# Tuning a nanobody against a sigma-70 region 4 protein

The target is an RNA polymerase sigma-70 region 4 domain-containing protein.

Target sequence: MFEINMTINEQLRNARDLKPFIDSLEVELVQVREQFKSQPALLAPQETEILTAIREITARRQYMADLINQLPDKAQRDLLTAQYIEGIKTKNLADALCLNNRELQNIHRKAIRNLEQLKQLECS

Starting nanobody, numbered sequentially along the chain: EVQLVESGGGVVQPGGSLRLSCAASGFTISNHRMYWYRQAAGIERELIASINRLGITFYVDSVKGRFTISRDNSENTMYLQMNSLRAEDTGLYYCATYPSRSRLVFVVWGQGTLVTVSS

A model of the two together, with the target as the first chain:
Amino acid sequence: MFEINMTINEQLRNARDLKPFIDSLEVELVQVREQFKSQPALLAPQETEILTAIREITARRQYMADLINQLPDKAQRDLLTAQYIEGIKTKNLADALCLNNRELQNIHRKAIRNLEQLKQLECS
Amino acid sequence: EVQLVESGGGVVQPGGSLRLSCAASGFTISNHRMYWYRQAAGIERELIASINRLGITFYVDSVKGRFTISRDNSENTMYLQMNSLRAEDTGLYYCATYPSRSRLVFVVWGQGTLVTVSS
């Protein structure tokens, strides 16, 4: 079940989960261009459809990246970007950011709270 | 309200065939690009096939010629016909899409159906 009013956590996870679709579409774009390189009338509608899908998904992910980048705290921006935009797995975050697990949890909790406040200001 | 449900998985010997189904509710599959992914143990999900809104299909090299994606728009269901199955095809098979009828683009995954290819 999907709700129109997703929590910040749900929106962040959705942005992360959309990355594999961009990767798949980019692979498909390369293969469609190769398969139909001598058939431009067949290539054009498929290319347009793929590029449109990439644009839609990228715009949603960019909205979340822009929201993250409004956070004044660099550690909070770096953590959320690594985890949800770059898609670094939770088990690898500590090493990637040179943090221990307690630091990660504290930074993540504060980052989520601060994003919720930023989102509320957009609605007001 | 938006849901994908996979079925048709099972145990089959190498060289065998299976047909997977992906039933959709809460949206119309013909308006979206639909995907099949699989996940072997210890590996990230990998794309294997897709079908776009025009009905045009895409396959990764490892399944091309063996797998056929199709859909039945009247049943709002996508299929994956898997022939000449190999041990390396073993894994959880997921269907996926992103419905874009609102201002939000979000991903929908099914829960997966298990395919085991063993002698």

Every structure and binding outcome here is a computed prediction, not a measurement.

## The binding loops and the target's helices

Problem: The starting nanobody is our template, the best design so far. Is complex formation favored or disfavored by Arg33Phe/Phe106Ser?

Solution: Disfavored, the model predicts. In CDR1, Arg33 lies against target Leu25 and forms salt bridges with Glu28 and Glu49, while Phe106 in CDR3 touches target Phe2. No reliable pose emerges, so the cost of losing the charge or the ring is uncertain.

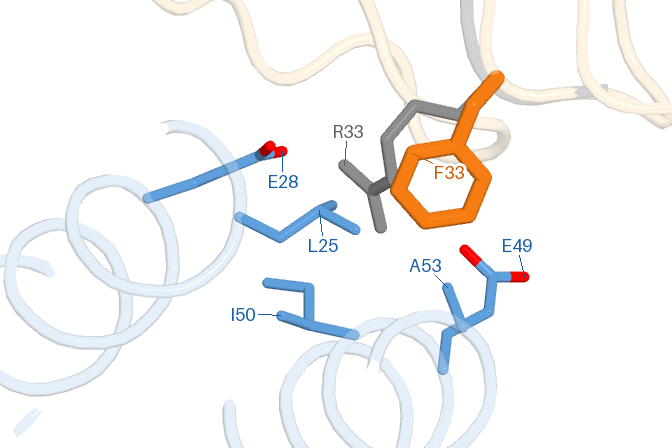
Arg33Phe near target Leu25, Glu28 and Glu49, with the old side chain gray, the new one orange and target residues blue. In every panel, a dashed line is a polar contact in that particular model; the description keeps to bonds found in a majority of the models.

Problem: Does Arg33Leu/Tyr35Val raise, lower or preserve binding?

Solution: It roughly preserves predicted binding, and the template stays. Leu33 cannot form salt bridges, but in a shifted pose it meets target Phe21 and Ser24, while Val35 keeps tyrosine's contact with Phe21. New framework hydrogen bonds to target Asp17 and Thr90 may compensate.

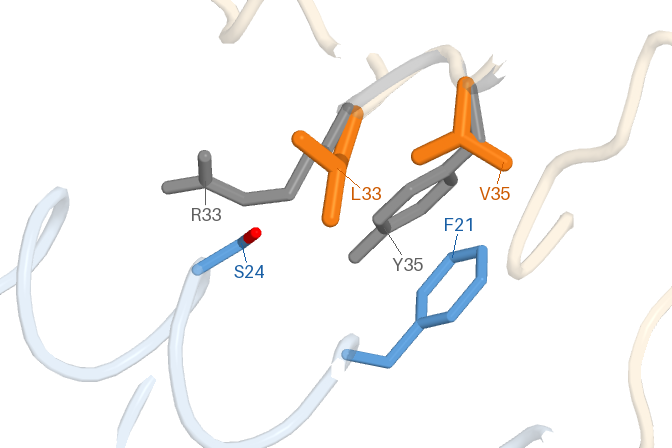
Arg33Leu/Tyr35Val beside target Phe21 and Ser24, with the old binder laid onto the new pose.

Problem: Does the Ile56Asn/Val107Lys design lose or gain affinity?

Solution: It loses predicted affinity. Ile56 originally touches target Gln46, and Val107 nestles against target Asp17, Leu18 and Phe21. Lysine may suit that largely hydrophobic spot poorly, though the design cannot be placed with confidence.

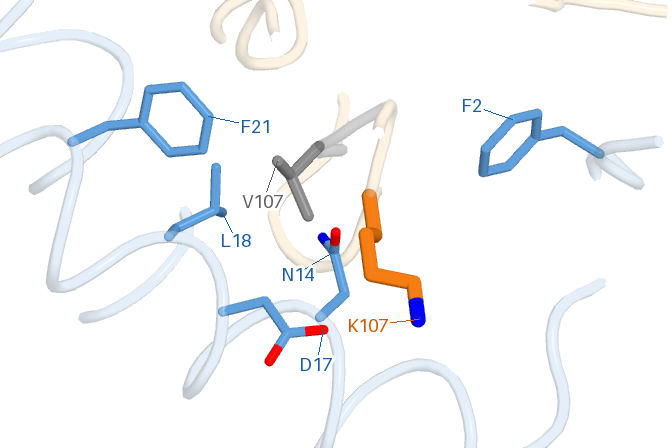
Val107Lys, laid onto the template's pose, near target Asp17, Leu18 and Phe21.

Problem: Would Tyr98Ser/Val107Lys bind more weakly than the template, or more strongly?

Solution: More weakly, by prediction. Serine removes a ring resting on target Phe21, Ala53 and Ile57, and the new pose is uncertain. Two setbacks now share Lys107, which casts suspicion on it without isolating it.

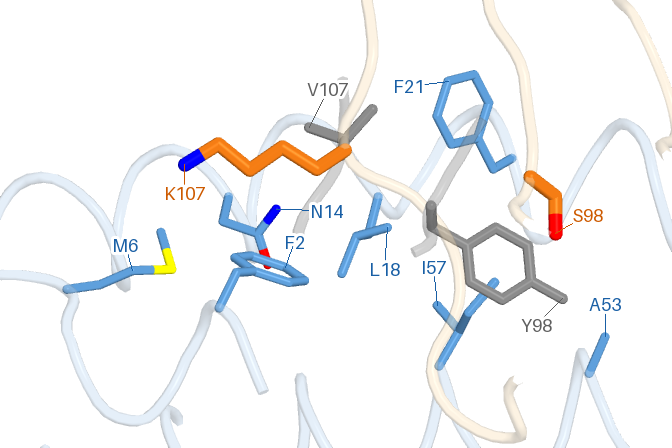
Tyr98Ser/Val107Lys with target Leu18, Phe21, Ala53 and Ile57.

Problem: Should Arg33Met/Tyr98Glu bind worse than the template?

Solution: Yes, far worse in the model. The design gives up the charge that pairs with target Glu28 and Glu49, along with the ring against target Phe21. Without a dependable pose, contacts cannot explain the size of the drop.

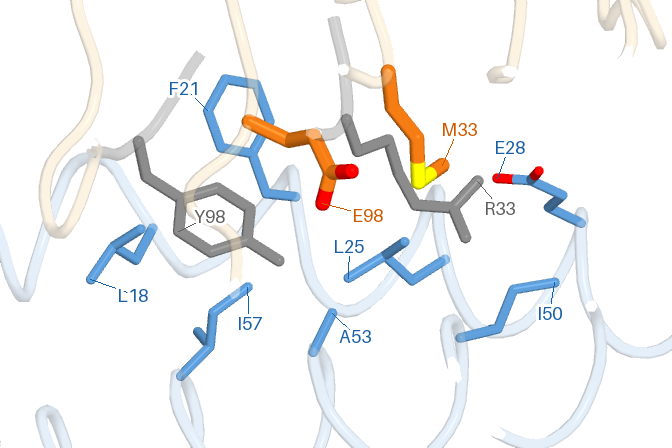
Arg33Met/Tyr98Glu among target Phe21, Leu25, Glu28 and Ile57.

Problem: Tighter or looser binding after Tyr98Phe/Ser100Arg?

Solution: Neither, really, as modeled. Phe98 still meets target Phe21 and Ile57, and Arg100 forms a salt bridge with target Glu56, which serine only grazes. The pose shifts, however, and binder Tyr37 loses its hydrogen bond to target Ser24, perhaps offsetting the gain.

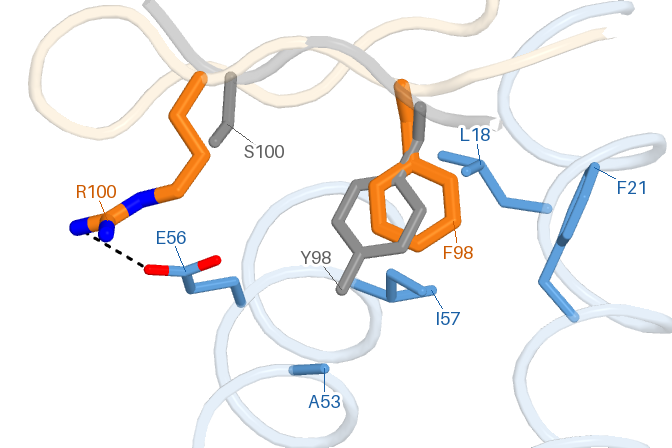
Tyr98Phe/Ser100Arg beside target Phe21, Glu56 and Ile57.

Problem: Does Arg33Ser/Ser50Asn favor or disfavor the complex?

Solution: It is predicted to disfavor it. Both original residues engage target Glu28, Arg33 by a salt bridge and Ser50 by a hydrogen bond. Disturbing both may be costly, but there is no trustworthy pose to check.

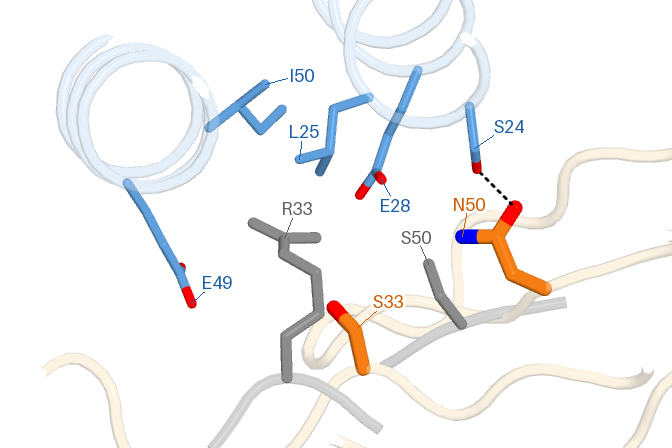
Arg33Ser/Ser50Asn near target Glu28 and Glu49.

Problem: Is binding raised, lowered or preserved by Phe58Tyr/Tyr98Glu?

Solution: Approximately preserved, the model suggests. The pose shifts, moving binder position 58 from target Glu28 and Gln31 to Ser24 and Val27. Glu98 makes no lasting contact, which hints that a ring there is dispensable.

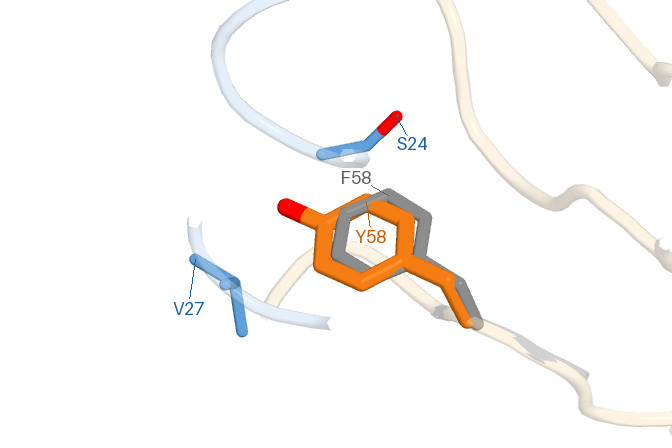
Phe58Tyr beside target Ser24 and Val27, with the old binder superimposed on the new pose.

Problem: Is affinity lost or gained with His32Tyr/Tyr98Leu?

Solution: Neither is predicted. Binder position 32 has no steady target partner before or after. Leu98 keeps target Phe21 but lets go of Ala53 and Ile57, again suggesting that tyrosine's broader packing adds little.

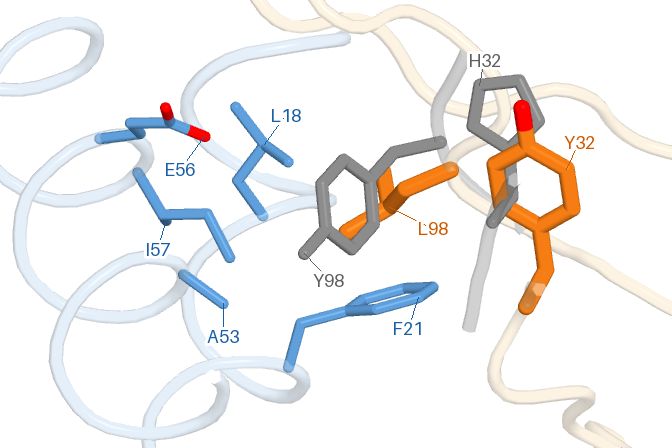
His32Tyr/Tyr98Leu with target Phe21, Ala53 and Ile57.

Problem: Would Tyr35Ile/Tyr59Thr make a weaker or a stronger binder?

Solution: Probably neither; the predictions are roughly equal. Isoleucine takes over tyrosine's hydrophobic contact with target Phe21, and neither residue at binder position 59 engages the target steadily. The starting nanobody remains the template.

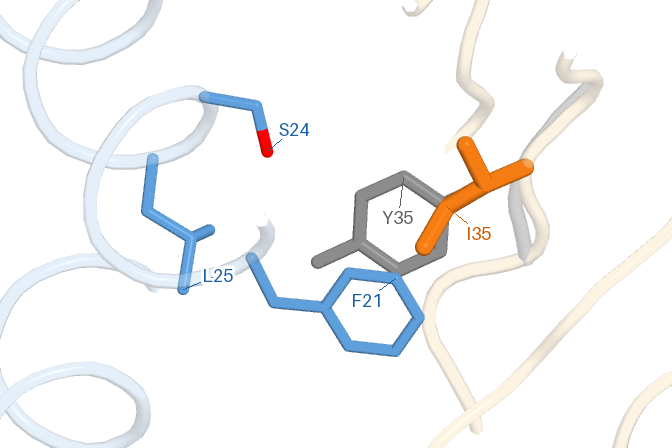
Tyr35Ile near target Phe21, Ser24 and Leu25.

## CDR3 and the target's N-terminal segment

Problem: Should we expect Asn52Asp/Leu104Tyr to bind worse than the template?

Solution: No, it is predicted to bind better, and both replacements enter the template. Leu104 touches only target Ile4, whereas the larger tyrosine also reaches Asn5, Met6 and Gln11. Binder position 52 merely brushes target Gln46 and Glu49 either way. Elsewhere, Tyr35 gains a hydrogen bond to target Glu28, while Val107 loses its backbone bond to target Asn14. Wider packing is a plausible cause, though neither replacement is tested alone.

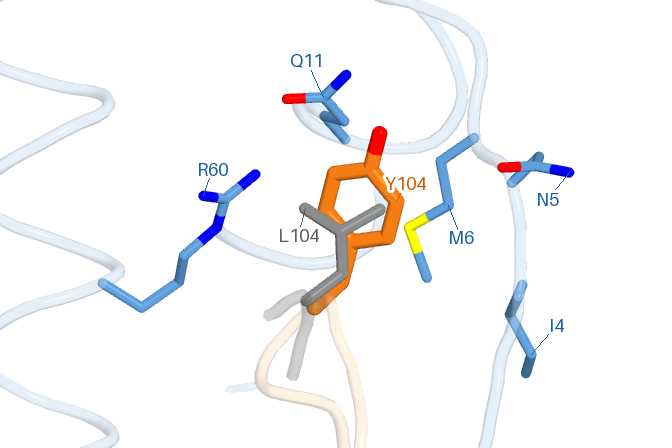
Leu104Tyr with target Ile4, Asn5, Met6 and Gln11.

Problem: Is binding tighter or looser after Tyr98Gly/Pro99Leu?

Solution: Far tighter in the prediction, so this design becomes the template. Beforehand, Tyr98 lies against target Phe21, Ala53 and Ile57 and hydrogen-bonds to Glu56, while Pro99 touches target Phe2. Gly98 scarcely reaches Phe21 and Leu99 has no steady partner, so local contacts do not explain the gain. Adding glycine and removing proline may let CDR3 settle differently. In CDR2, Arg53 gains a backbone hydrogen bond with target Glu49.

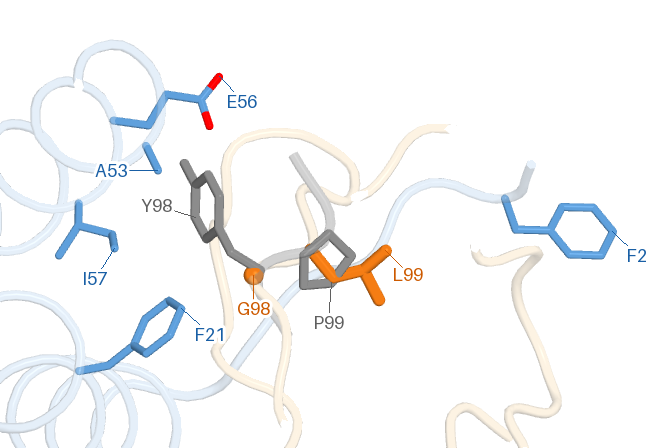
Tyr98Gly/Pro99Leu among target Phe2, Phe21, Glu56 and Ile57.

Problem: Is the complex favored or disfavored by Ser100Tyr/Phe106Val?

Solution: Disfavored, as computed. Ser100 in this template hydrogen-bonds to target Glu56; tyrosine instead leans on target Ala53 and Ile57. Binder position 106 trades target Met6 for Asn14. The new packing apparently does not repay what is lost, including several CDR2 contacts.

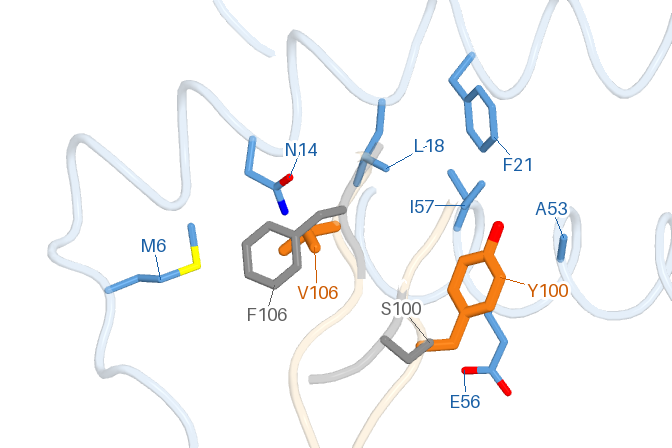
Ser100Tyr/Phe106Val with target Met6, Asn14, Ala53, Glu56 and Ile57.

Problem: Will Arg101Tyr/Tyr104Ile raise, lower or preserve binding?

Solution: It lowers predicted binding. Binder position 101 moves from target Met1 and Ile4 to Phe2. Ile104 retains target Ile4, Met6 and Arg60 but loses Gln11 and, lacking a hydroxyl, the hydrogen bond to Met6's backbone. Binder Ser102 and Arg103 also lose polar links to this segment, suggesting that these contacts support one another.

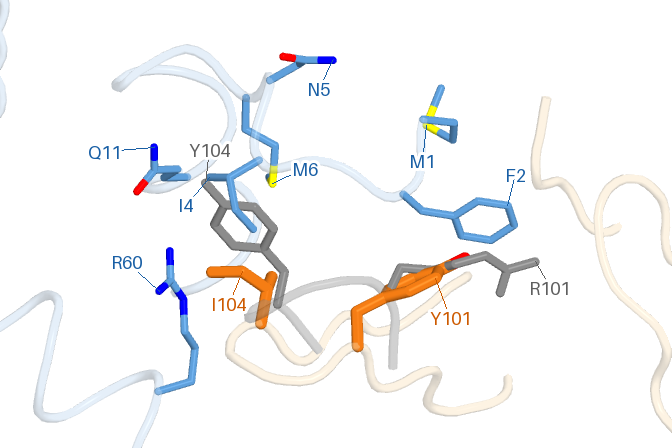
Arg101Tyr/Tyr104Ile beside target Met1, Phe2, Ile4, Met6 and Gln11.

## CDR3 and CDR2 across the site

Problem: Does Val105Tyr/Val107Phe lose or gain affinity relative to the template?

Solution: It loses a great deal of predicted affinity. Tyr105 keeps the backbone hydrogen bond to target Asn14 but swaps Arg60 for Glu56. Phe107 holds target Phe21 and loses Leu18. The rings may be too bulky where valines fit, and binder Tyr35 also loses its hydrogen bond to target Glu28.

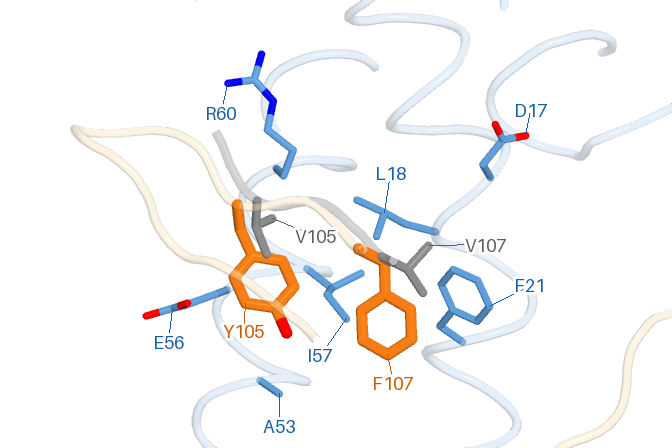
Val105Tyr/Val107Phe among target Leu18, Phe21, Glu56 and Arg60.

Problem: Would binding be weaker or stronger with Ser50Asn/Ser102Val?

Solution: Much weaker, according to the model. Asn50 preserves serine's hydrogen bond to target Glu28, although binder Tyr35 loses its own. Val102 has no hydroxyl and forfeits Ser102's bond to the backbone of target Ile4. Either replacement could contribute, since Asn50 also appears in an earlier setback.

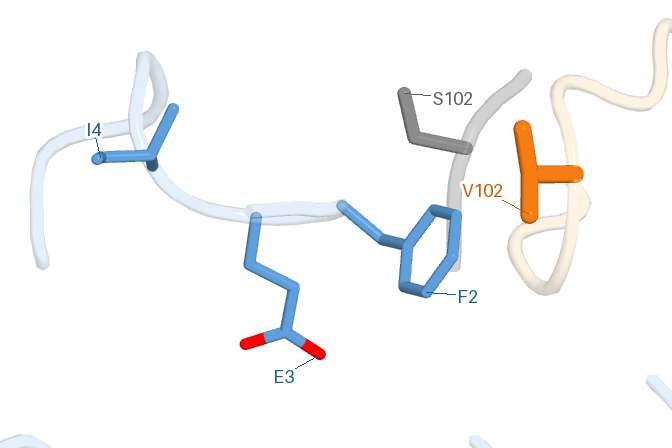
Ser102Val near target Phe2, Glu3 and Ile4.

Problem: Is Arg101Gly/Phe106Arg expected to bind worse than the template?

Solution: Yes, it is predicted to be far worse. Glycine gives up Arg101's contacts with target Met1 and Ile4 and only skims Phe2. Arg106 meets target Phe2, whereas phenylalanine rests on the hydrophobic Met6. Together they probably loosen CDR3's hold on the N-terminal segment.

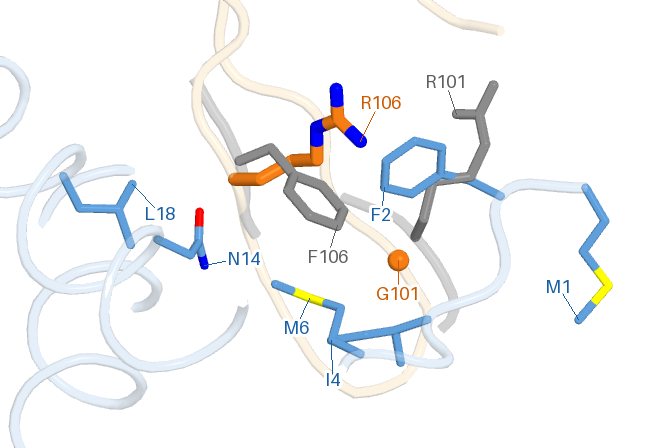
Arg101Gly/Phe106Arg with target Met1, Phe2, Ile4 and Met6.

## The whole interface

The best design carries Asn52Asp/Tyr98Gly/Pro99Leu/Leu104Tyr and is predicted, with a confident pose, to bind far better than the starting nanobody.

Final sequence: EVQLVESGGGVVQPGGSLRLSCAASGFTISNHRMYWYRQAAGIERELIASIDRLGITFYVDSVKGRFTISRDNSENTMYLQMNSLRAEDTGLYYCATGLSRSRYVFVVWGQGTLVTVSS

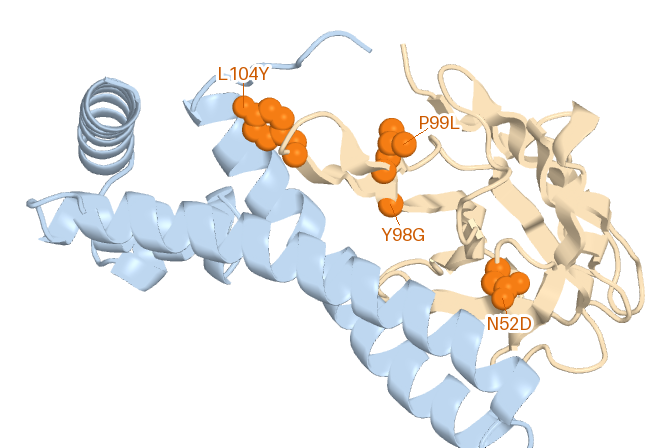
The final complex, with the target pale blue, the binder pale orange and side chains that differ from the start as orange spheres.

The predictions favor a CDR3 that follows the target's N-terminal segment. Tyr104 offers a broad ring and, like Ser102, a hydrogen bond to the target backbone. The long Arg101 covers target Met1 and Ile4, Arg103 pairs with target Glu3, and aromatic Phe106 rests on target Met6. Earlier in the loop, Gly98 and Leu99 are favored as a pair despite little direct contact.

On the helices, the models favor compact hydrophobic residues at binder positions 105 and 107, with Tyr35, Tyr37 and Trp109 around target Phe21. The target's acids take positive charges and hydrogen-bond donors: binder Arg33, Tyr35 and Ser50 for Glu28, Arg33 and Arg53 for Glu49, and Ser100 for Glu56.

The predictions discourage lysine at binder position 107, rings at both 105 and 107, and weakening the hold on the N-terminal segment. Designs lacking Arg33 usually fare worse too. Because every design changes two residues, advice about any single position remains an inference.